Scientist: Which surface of the target does the nanobody cover? The target is a RelE/StbE family addiction module toxin from Nevskiaceae.

Target: MKLRFTNRATRDLQRLRAFIADDNPLAARRKIDVLRRSIRTLLDQPQIGREIDQASGMRQWIAGDYVVRYFIDDQILTVNRIWHGKEERPALG

Starting nanobody: EVQLVESGGGLVQAGGSLRLSCVASGITLGYNITAWYRQPPGNERDWVATIGRIRRRYADSVKGRFTVSRDNAKNTLYLQMNSLEPEDTATYYCWDFHDEIWGQGTLVTVSS

Structure prediction before any mutation:
Amino acid sequence: MKLRFTNRATRDLQRLRAFIADDNPLAARRKIDVLRRSIRTLLDQPQIGREIDQASGMRQWIAGDYVVRYFIDDQILTVNRIWHGKEERPALG
Amino acid sequence: EVQLVESGGGLVQAGGSLRLSCVASGITLGYNITAWYRQPPGNERDWVATIGRIRRRYADSVKGRFTVSRDNAKNTLYLQMNSLEPEDTATYYCWDFHDEIWGQGTLVTVSS
């Protein structure tokens, strides 16, 4: 199974890293590295996230302090949104 | 600039057919999960159909009557609507789940 990130998910990662880096740049790199590793482990159990949208089959999964929204279509797991649990939840489309 | 532009709407009698188009610019649809939604007058936007790489999904109200398809060479999503009913009257929108972009909509009116 292949891992992809949408443009929005890539921007979400950049935002998250920048937010943490204001307080502690070393912590930002470490936390984002941990998050990326957690997302890669999702490829071993792609069905673990709760399905939240019938139209797209979008799933939502909690990775530590972060929420990850993703799709599975064929052999591709696509991360669509990532946010911190204290942030405002993105609207569904 | 990224845009989705729907076309092909119009007035049609019940039992008729229409084909809607959604042309993307500024992005490549590729095999993104994309969908058609519709908003009946005075109501909320309802899901109609979704196409991914392999899967096509349909709302129960349109199964057997509507077909979603994609032409990647033209970067275009289609909705073939057959056996139209007055209840299909709505503004139809295309949506890209990966880039989270709506089109402007195209109006379909089905008369009895």

Colleague: It covers a face of strands and loops, plus the edge of a helix. Numbering each chain sequentially, with no antibody scheme, CDR1 sits over target S56 and F71, CDR2 meets target Q54, A55, D73 and D74, and CDR3 reaches target R8, N80 and R81. The structures are models, so every effect on binding is a prediction, not a measurement. Each variant is compared with the reference, the best design so far.

Scientist: What does R to K at position 57, in CDR2, do?

Colleague: It is predicted to stabilize the complex and becomes the reference. The arginine hydrogen-bonded to the backbone of target Q54, while the lysine has no lasting contact. However, binder R55 takes over that bond and binder I54 gains a backbone bond to target D73, so the benefit may be indirect.

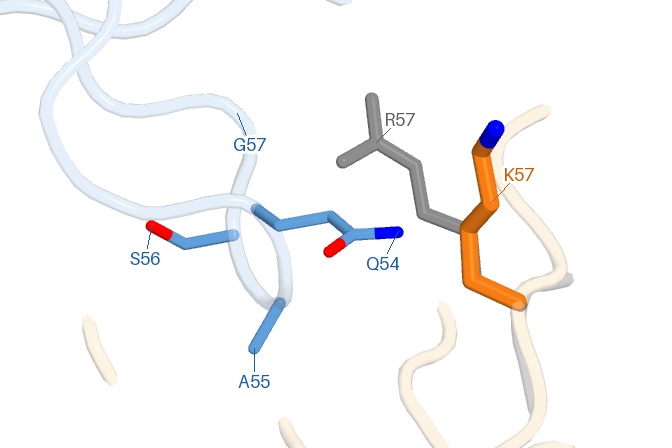
R to K at position 57 near target Q54 and A55, with the old side chain gray, the new one orange and target residues blue. In every panel, a dashed line is a polar contact in that particular model; a bond that most other predictions lack is treated as absent in the text.

Scientist: And Y to T at position 31, R to K at 53 and 55, and D to G at 99?

Colleague: These are predicted to destabilize the complex severely, leaving no reliable pose. In the reference, binder R53 pairs with target D74, R55 bonds to the backbone of target Q54, and D99 makes a backbone bond to target R8. Lysine keeps the charge but offers fewer hydrogen bonds, and glycine may loosen CDR3.

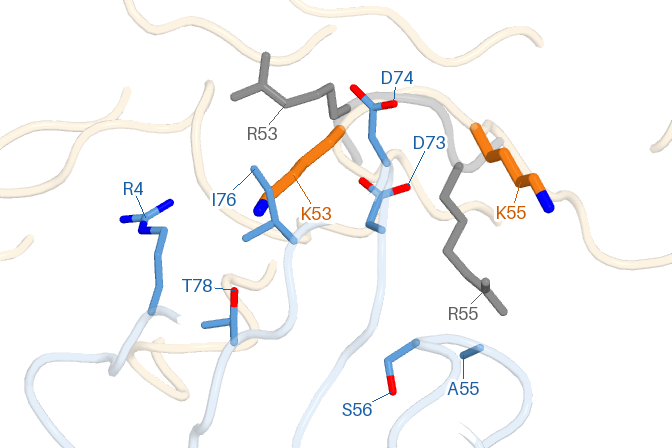
R to K at positions 53 and 55, laid onto the reference pose near target S56, D73 and D74.

Scientist: What about G to R at position 30, in CDR1?

Colleague: That mutation is predicted to destabilize the complex. Neither residue touches the target steadily, but the bonds just gained by binder I54 and R55 disappear. Replacing a flexible glycine may shift the neighboring loops.

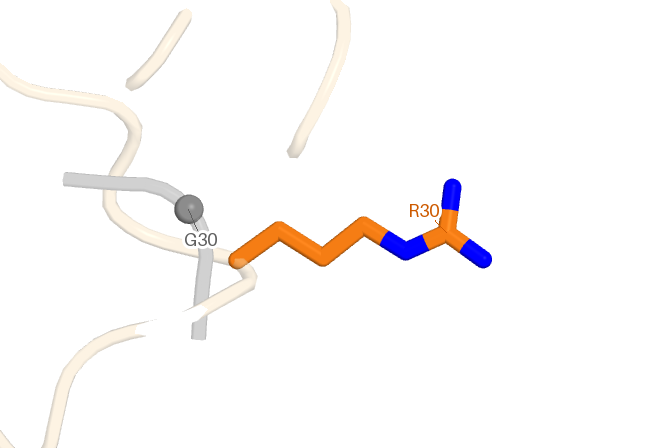
G to R at position 30, with no target residue close enough to draw.

Scientist: Suppose we combine T to L at position 50, G to Y at 52, F to M at 97 and D to R at 99.

Colleague: The predicted destabilization is large, and the pose is uncertain. Leucine lacks the hydroxyl that binder T50 offers the backbone of target A55, and arginine at 99 would put positive charge beside target R8. Either could contribute.

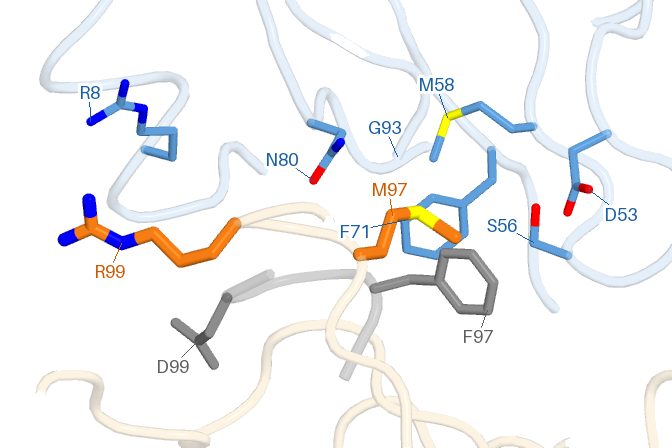
F to M at position 97 and D to R at 99, near target R8, S56 and F71.

Scientist: How about N to H at position 32, I to L at 33, I to T at 54 and H to N at 98?

Colleague: Together they are predicted to stabilize the complex, making this the new reference. Binder T54 adds a hydrogen bond to target D73, as suits a hydroxyl beside a carboxylate. L33 keeps the packing against target S56 and F71, H32 makes no steady contact, and N98 retains target T6 but loses F71 and T78. The added bond may help, though no variant isolates it.

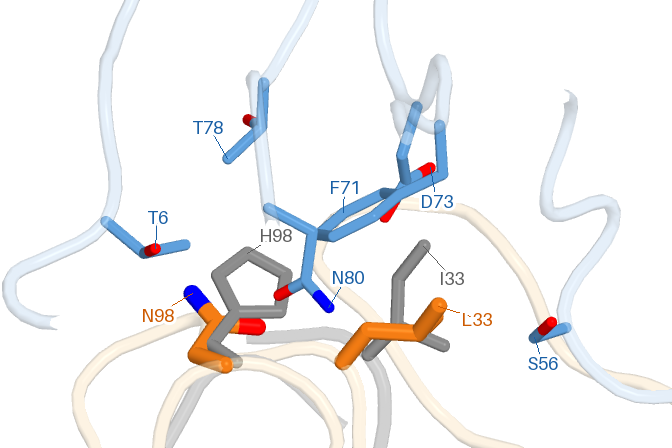
H to N at position 98 and I to L at 33, near target T6, S56 and F71.

Scientist: What happens with L to Y at position 33, T to N at 50, F to Q at 97 and D to N at 99?

Colleague: They are predicted to destabilize the complex greatly, and no dependable pose emerges. Binder L33 and F97 both rest on target S56, so making both more polar may spoil that packing, but the other mutations could matter as much.

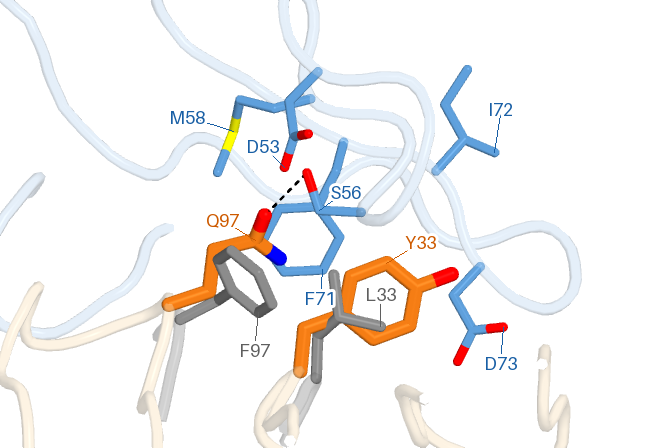
F to Q at position 97 and L to Y at 33, near target S56, M58 and F71.

Scientist: And G to A at position 52 with F to L at 97?

Colleague: Again a large destabilization is predicted, without a trustworthy pose. Binder G52 grazes target D73, perhaps leaving no room for a methyl group, while leucine removes the ring that lay against target S56.

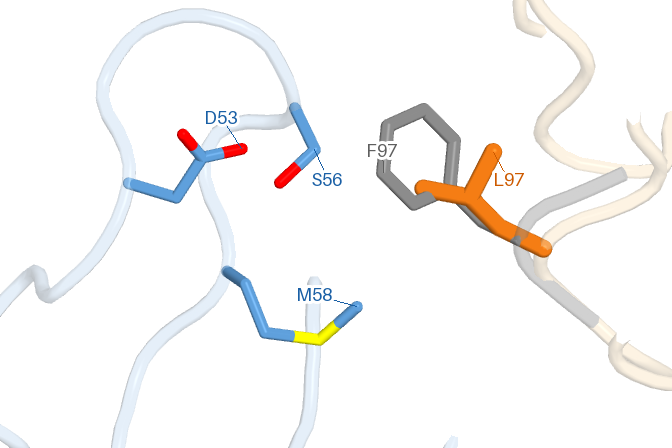
F to L at position 97, near target D53, S56 and M58.

Scientist: What does L to V at position 33 do alone?

Colleague: It is predicted to destabilize the complex sharply. Valine keeps target F71 but trades S56 for D73, and binder T54 and R55 lose their bonds to that aspartate. The shorter side chain may let CDR2 settle out of position.

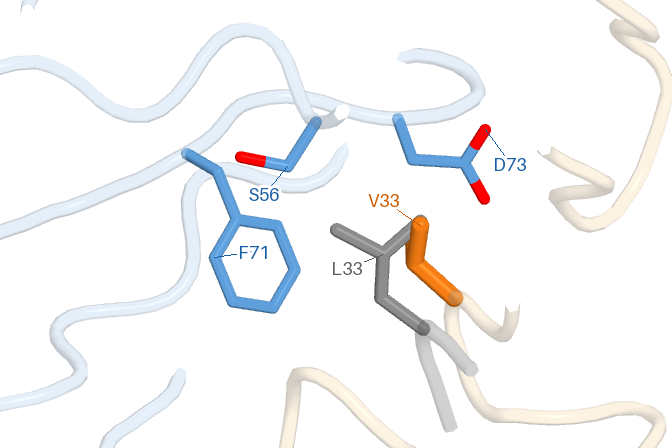
L to V at position 33, near target S56, F71 and D73.

Scientist: Take T to W at position 50, G to D at 52, N to D at 98 and E to Q at 100.

Colleague: That set is predicted to destabilize the complex heavily, with no clear pose. Glutamine cannot make the salt bridges binder E100 formed with target R8 and R81. Aspartate at 52 may also repel target D73, and tryptophan may crowd target A55.

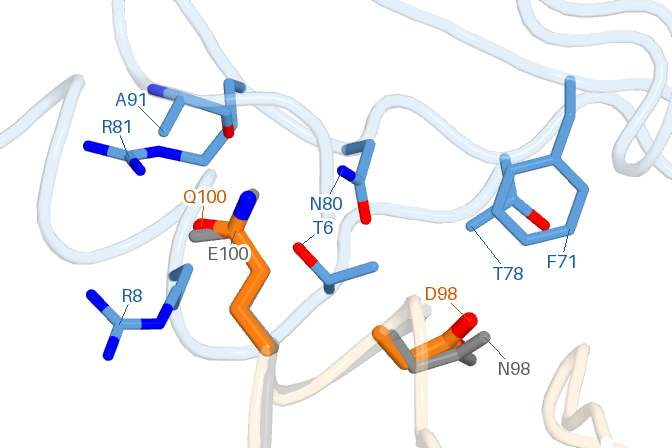
E to Q at position 100 and N to D at 98, laid onto the reference pose near target T6, R8 and R81.

Scientist: What about G to H at position 52 and R to K at 53?

Colleague: A marked destabilization is predicted. The lysine keeps the salt bridge to target D74, but the histidine now presses on target D73, and binder R55 loses its backbone bond there. Crowding is plausible, though the lysine cannot be cleared.

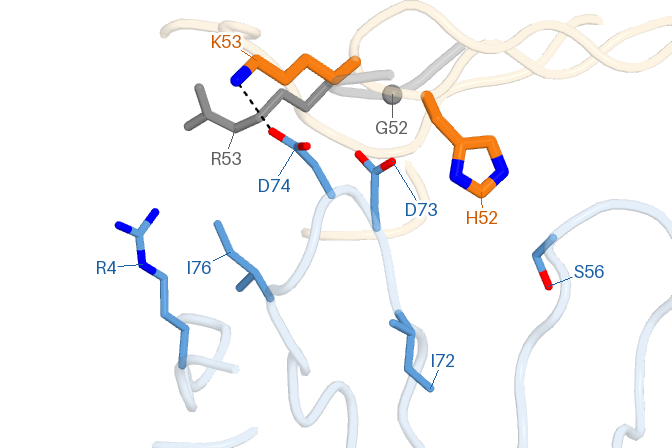
R to K at position 53 and G to H at 52, near target D73 and D74.

Scientist: And T to I at position 50, T to V at 54, R to E at 55 and D to H at 99?

Colleague: The variant is predicted to destabilize the complex badly, and its placement is unresolved. It removes the binder hydroxyls facing target A55 and D73 and brings negative charge toward that aspartate, which may undo the CDR2 bonding network.

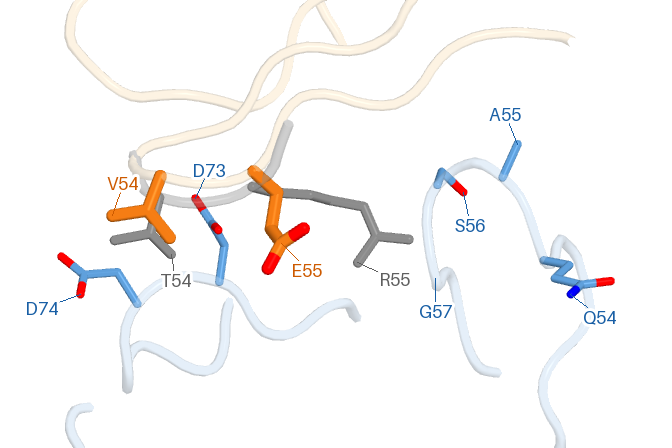
R to E at position 55 and T to V at 54, near target Q54, D73 and D74.

Scientist: How do Y to H at position 31, R to T at 55, F to Y at 97 and N to F at 98 fare?

Colleague: Predicted stability is about unchanged, so the reference stays. Binder T55 gives up target Q54 but adds a bond to D73. Binder Y97 keeps target S56 and reaches M58 and L92, while F98 adds target F71 and T78. Gains and losses may cancel.

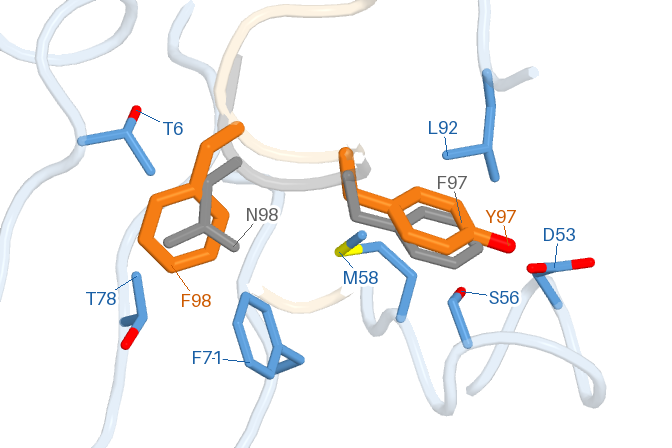
F to Y at position 97 and N to F at 98, near target T6, S56, M58 and F71.

Scientist: What of T to Q at position 50 with N to L at 98?

Colleague: The pair is predicted to destabilize the complex strongly, with no convincing pose. Glutamine may be too long to repeat threonine's bond to target A55. Position 98, beside target T6, has accepted varied residues, so I suspect position 50 more.

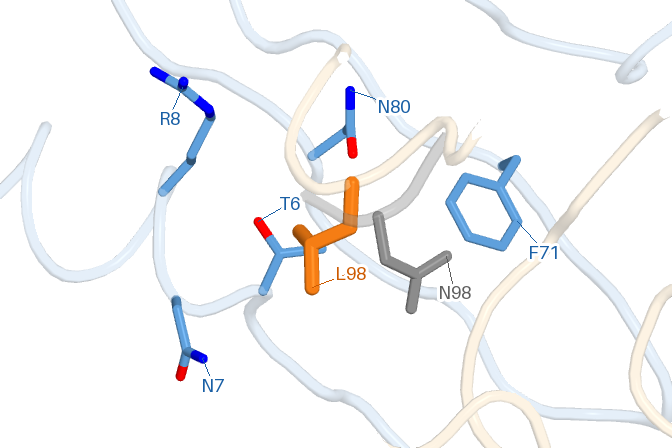
N to L at position 98, laid onto the reference pose near target T6 and F71.

Scientist: And L to R at position 33?

Colleague: It is predicted to destabilize the complex substantially. The arginine keeps target F71, bonds to the backbones of S56 and I72, and pairs with D73. Yet binder T54 and R55 lose their bonds to that aspartate, as with valine, suggesting that the new salt bridge displaces more valuable contacts.

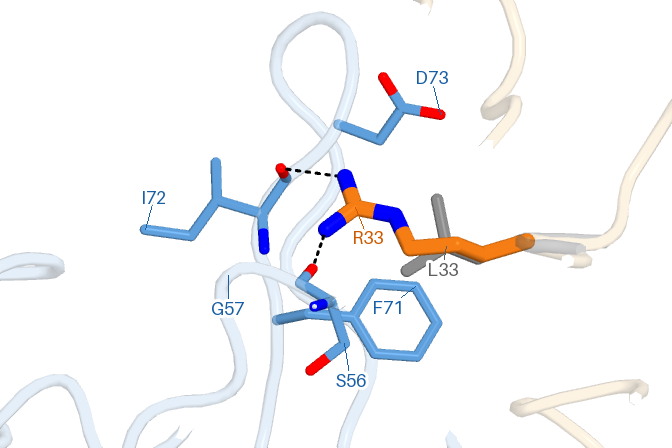
L to R at position 33, near target S56, F71, I72 and D73.

Scientist: What does N to F at position 98 do by itself?

Colleague: Essentially no change in stability is predicted, and it is not kept. The ring extends the packing from target T6 to F71 and T78, but binder R53 loses its salt bridge with target D74, possibly offsetting that.

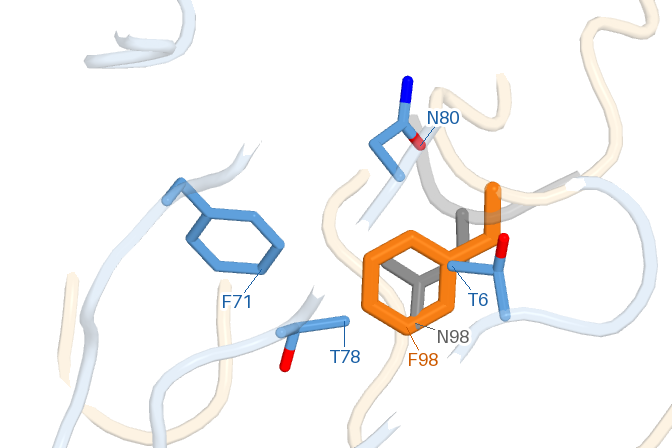
N to F at position 98, near target T6, F71 and T78.

Scientist: What about Y to D at position 31 and R to L at 56?

Colleague: They are predicted to stabilize the complex and give the new reference. Neither position contacts the target steadily, before or after. Binder T54 and R55 gain bonds to the backbones of target D74 and A55 respectively, and R53 meets target I76, so CDR2 may be better seated.

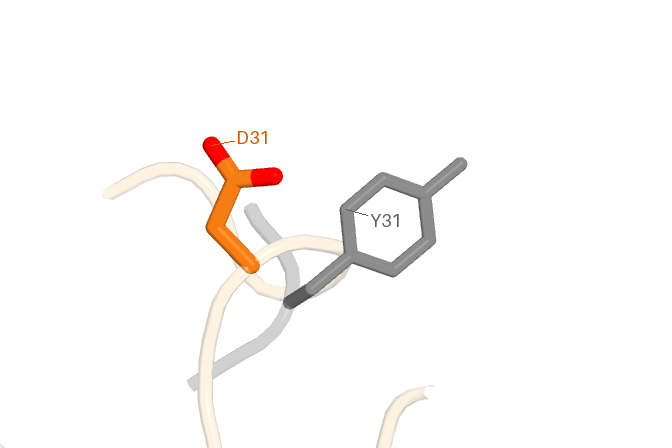
Y to D at position 31, with no target residue close enough to draw.

Scientist: And F to L at position 97 with D to N at 99?

Colleague: These are predicted to destabilize the complex considerably. Leucine moves from target S56 to M58 and F71, and asparagine only brushes target R8, losing the backbone bond. A new salt bridge between binder D31 and target R4 apparently cannot compensate.

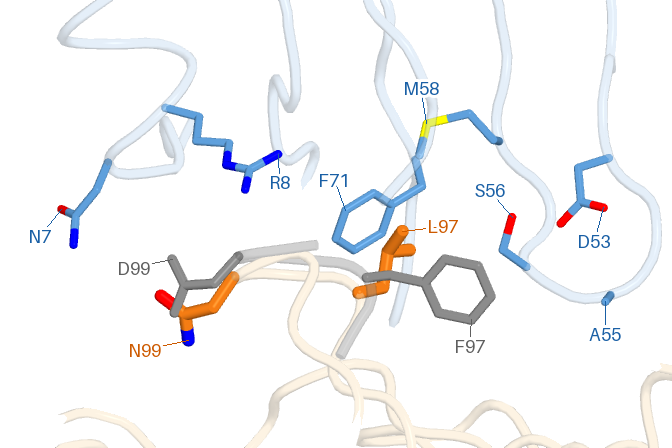
F to L at position 97 and D to N at 99, near target R8, S56, M58 and F71.

Scientist: Which design comes out best overall?

Colleague: The one with D31, H32, L33, T54, L56, K57 and N98. Its complex is predicted to be far more stable than the starting one, with a confidently modeled interface.

Final nanobody: EVQLVESGGGLVQAGGSLRLSCVASGITLGDHLTAWYRQPPGNERDWVATIGRTRLKYADSVKGRFTVSRDNAKNTLYLQMNSLEPEDTATYYCWDFNDEIWGQGTLVTVSS

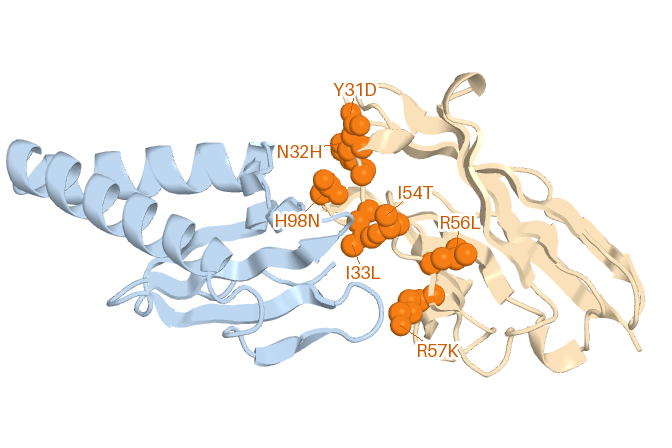
The final complex, with the target pale blue, the binder pale orange and side chains that differ from the start as orange spheres.

Scientist: So what does this target want from a binder?

Colleague: The predictions favor hydrogen bonds from binder positions 53 to 55 to target D73, with arginine at 53 pairing with target D74 and threonine at 54. Position 33 suits leucine or isoleucine against target S56 and F71; avoid valine and arginine there.

They also favor T50 against target A55, a tiny G52, an aromatic ring at 97, and acidic D99 and E100 toward target R8 and R81, although these were only changed in combinations. Binder W47, W95 and W102 add packing on target A55 and G93. Extra bulk at 98 brings no predicted gain. Avoid arginine at 30, and be wary of new contacts that cost CDR2 its hold on target D73.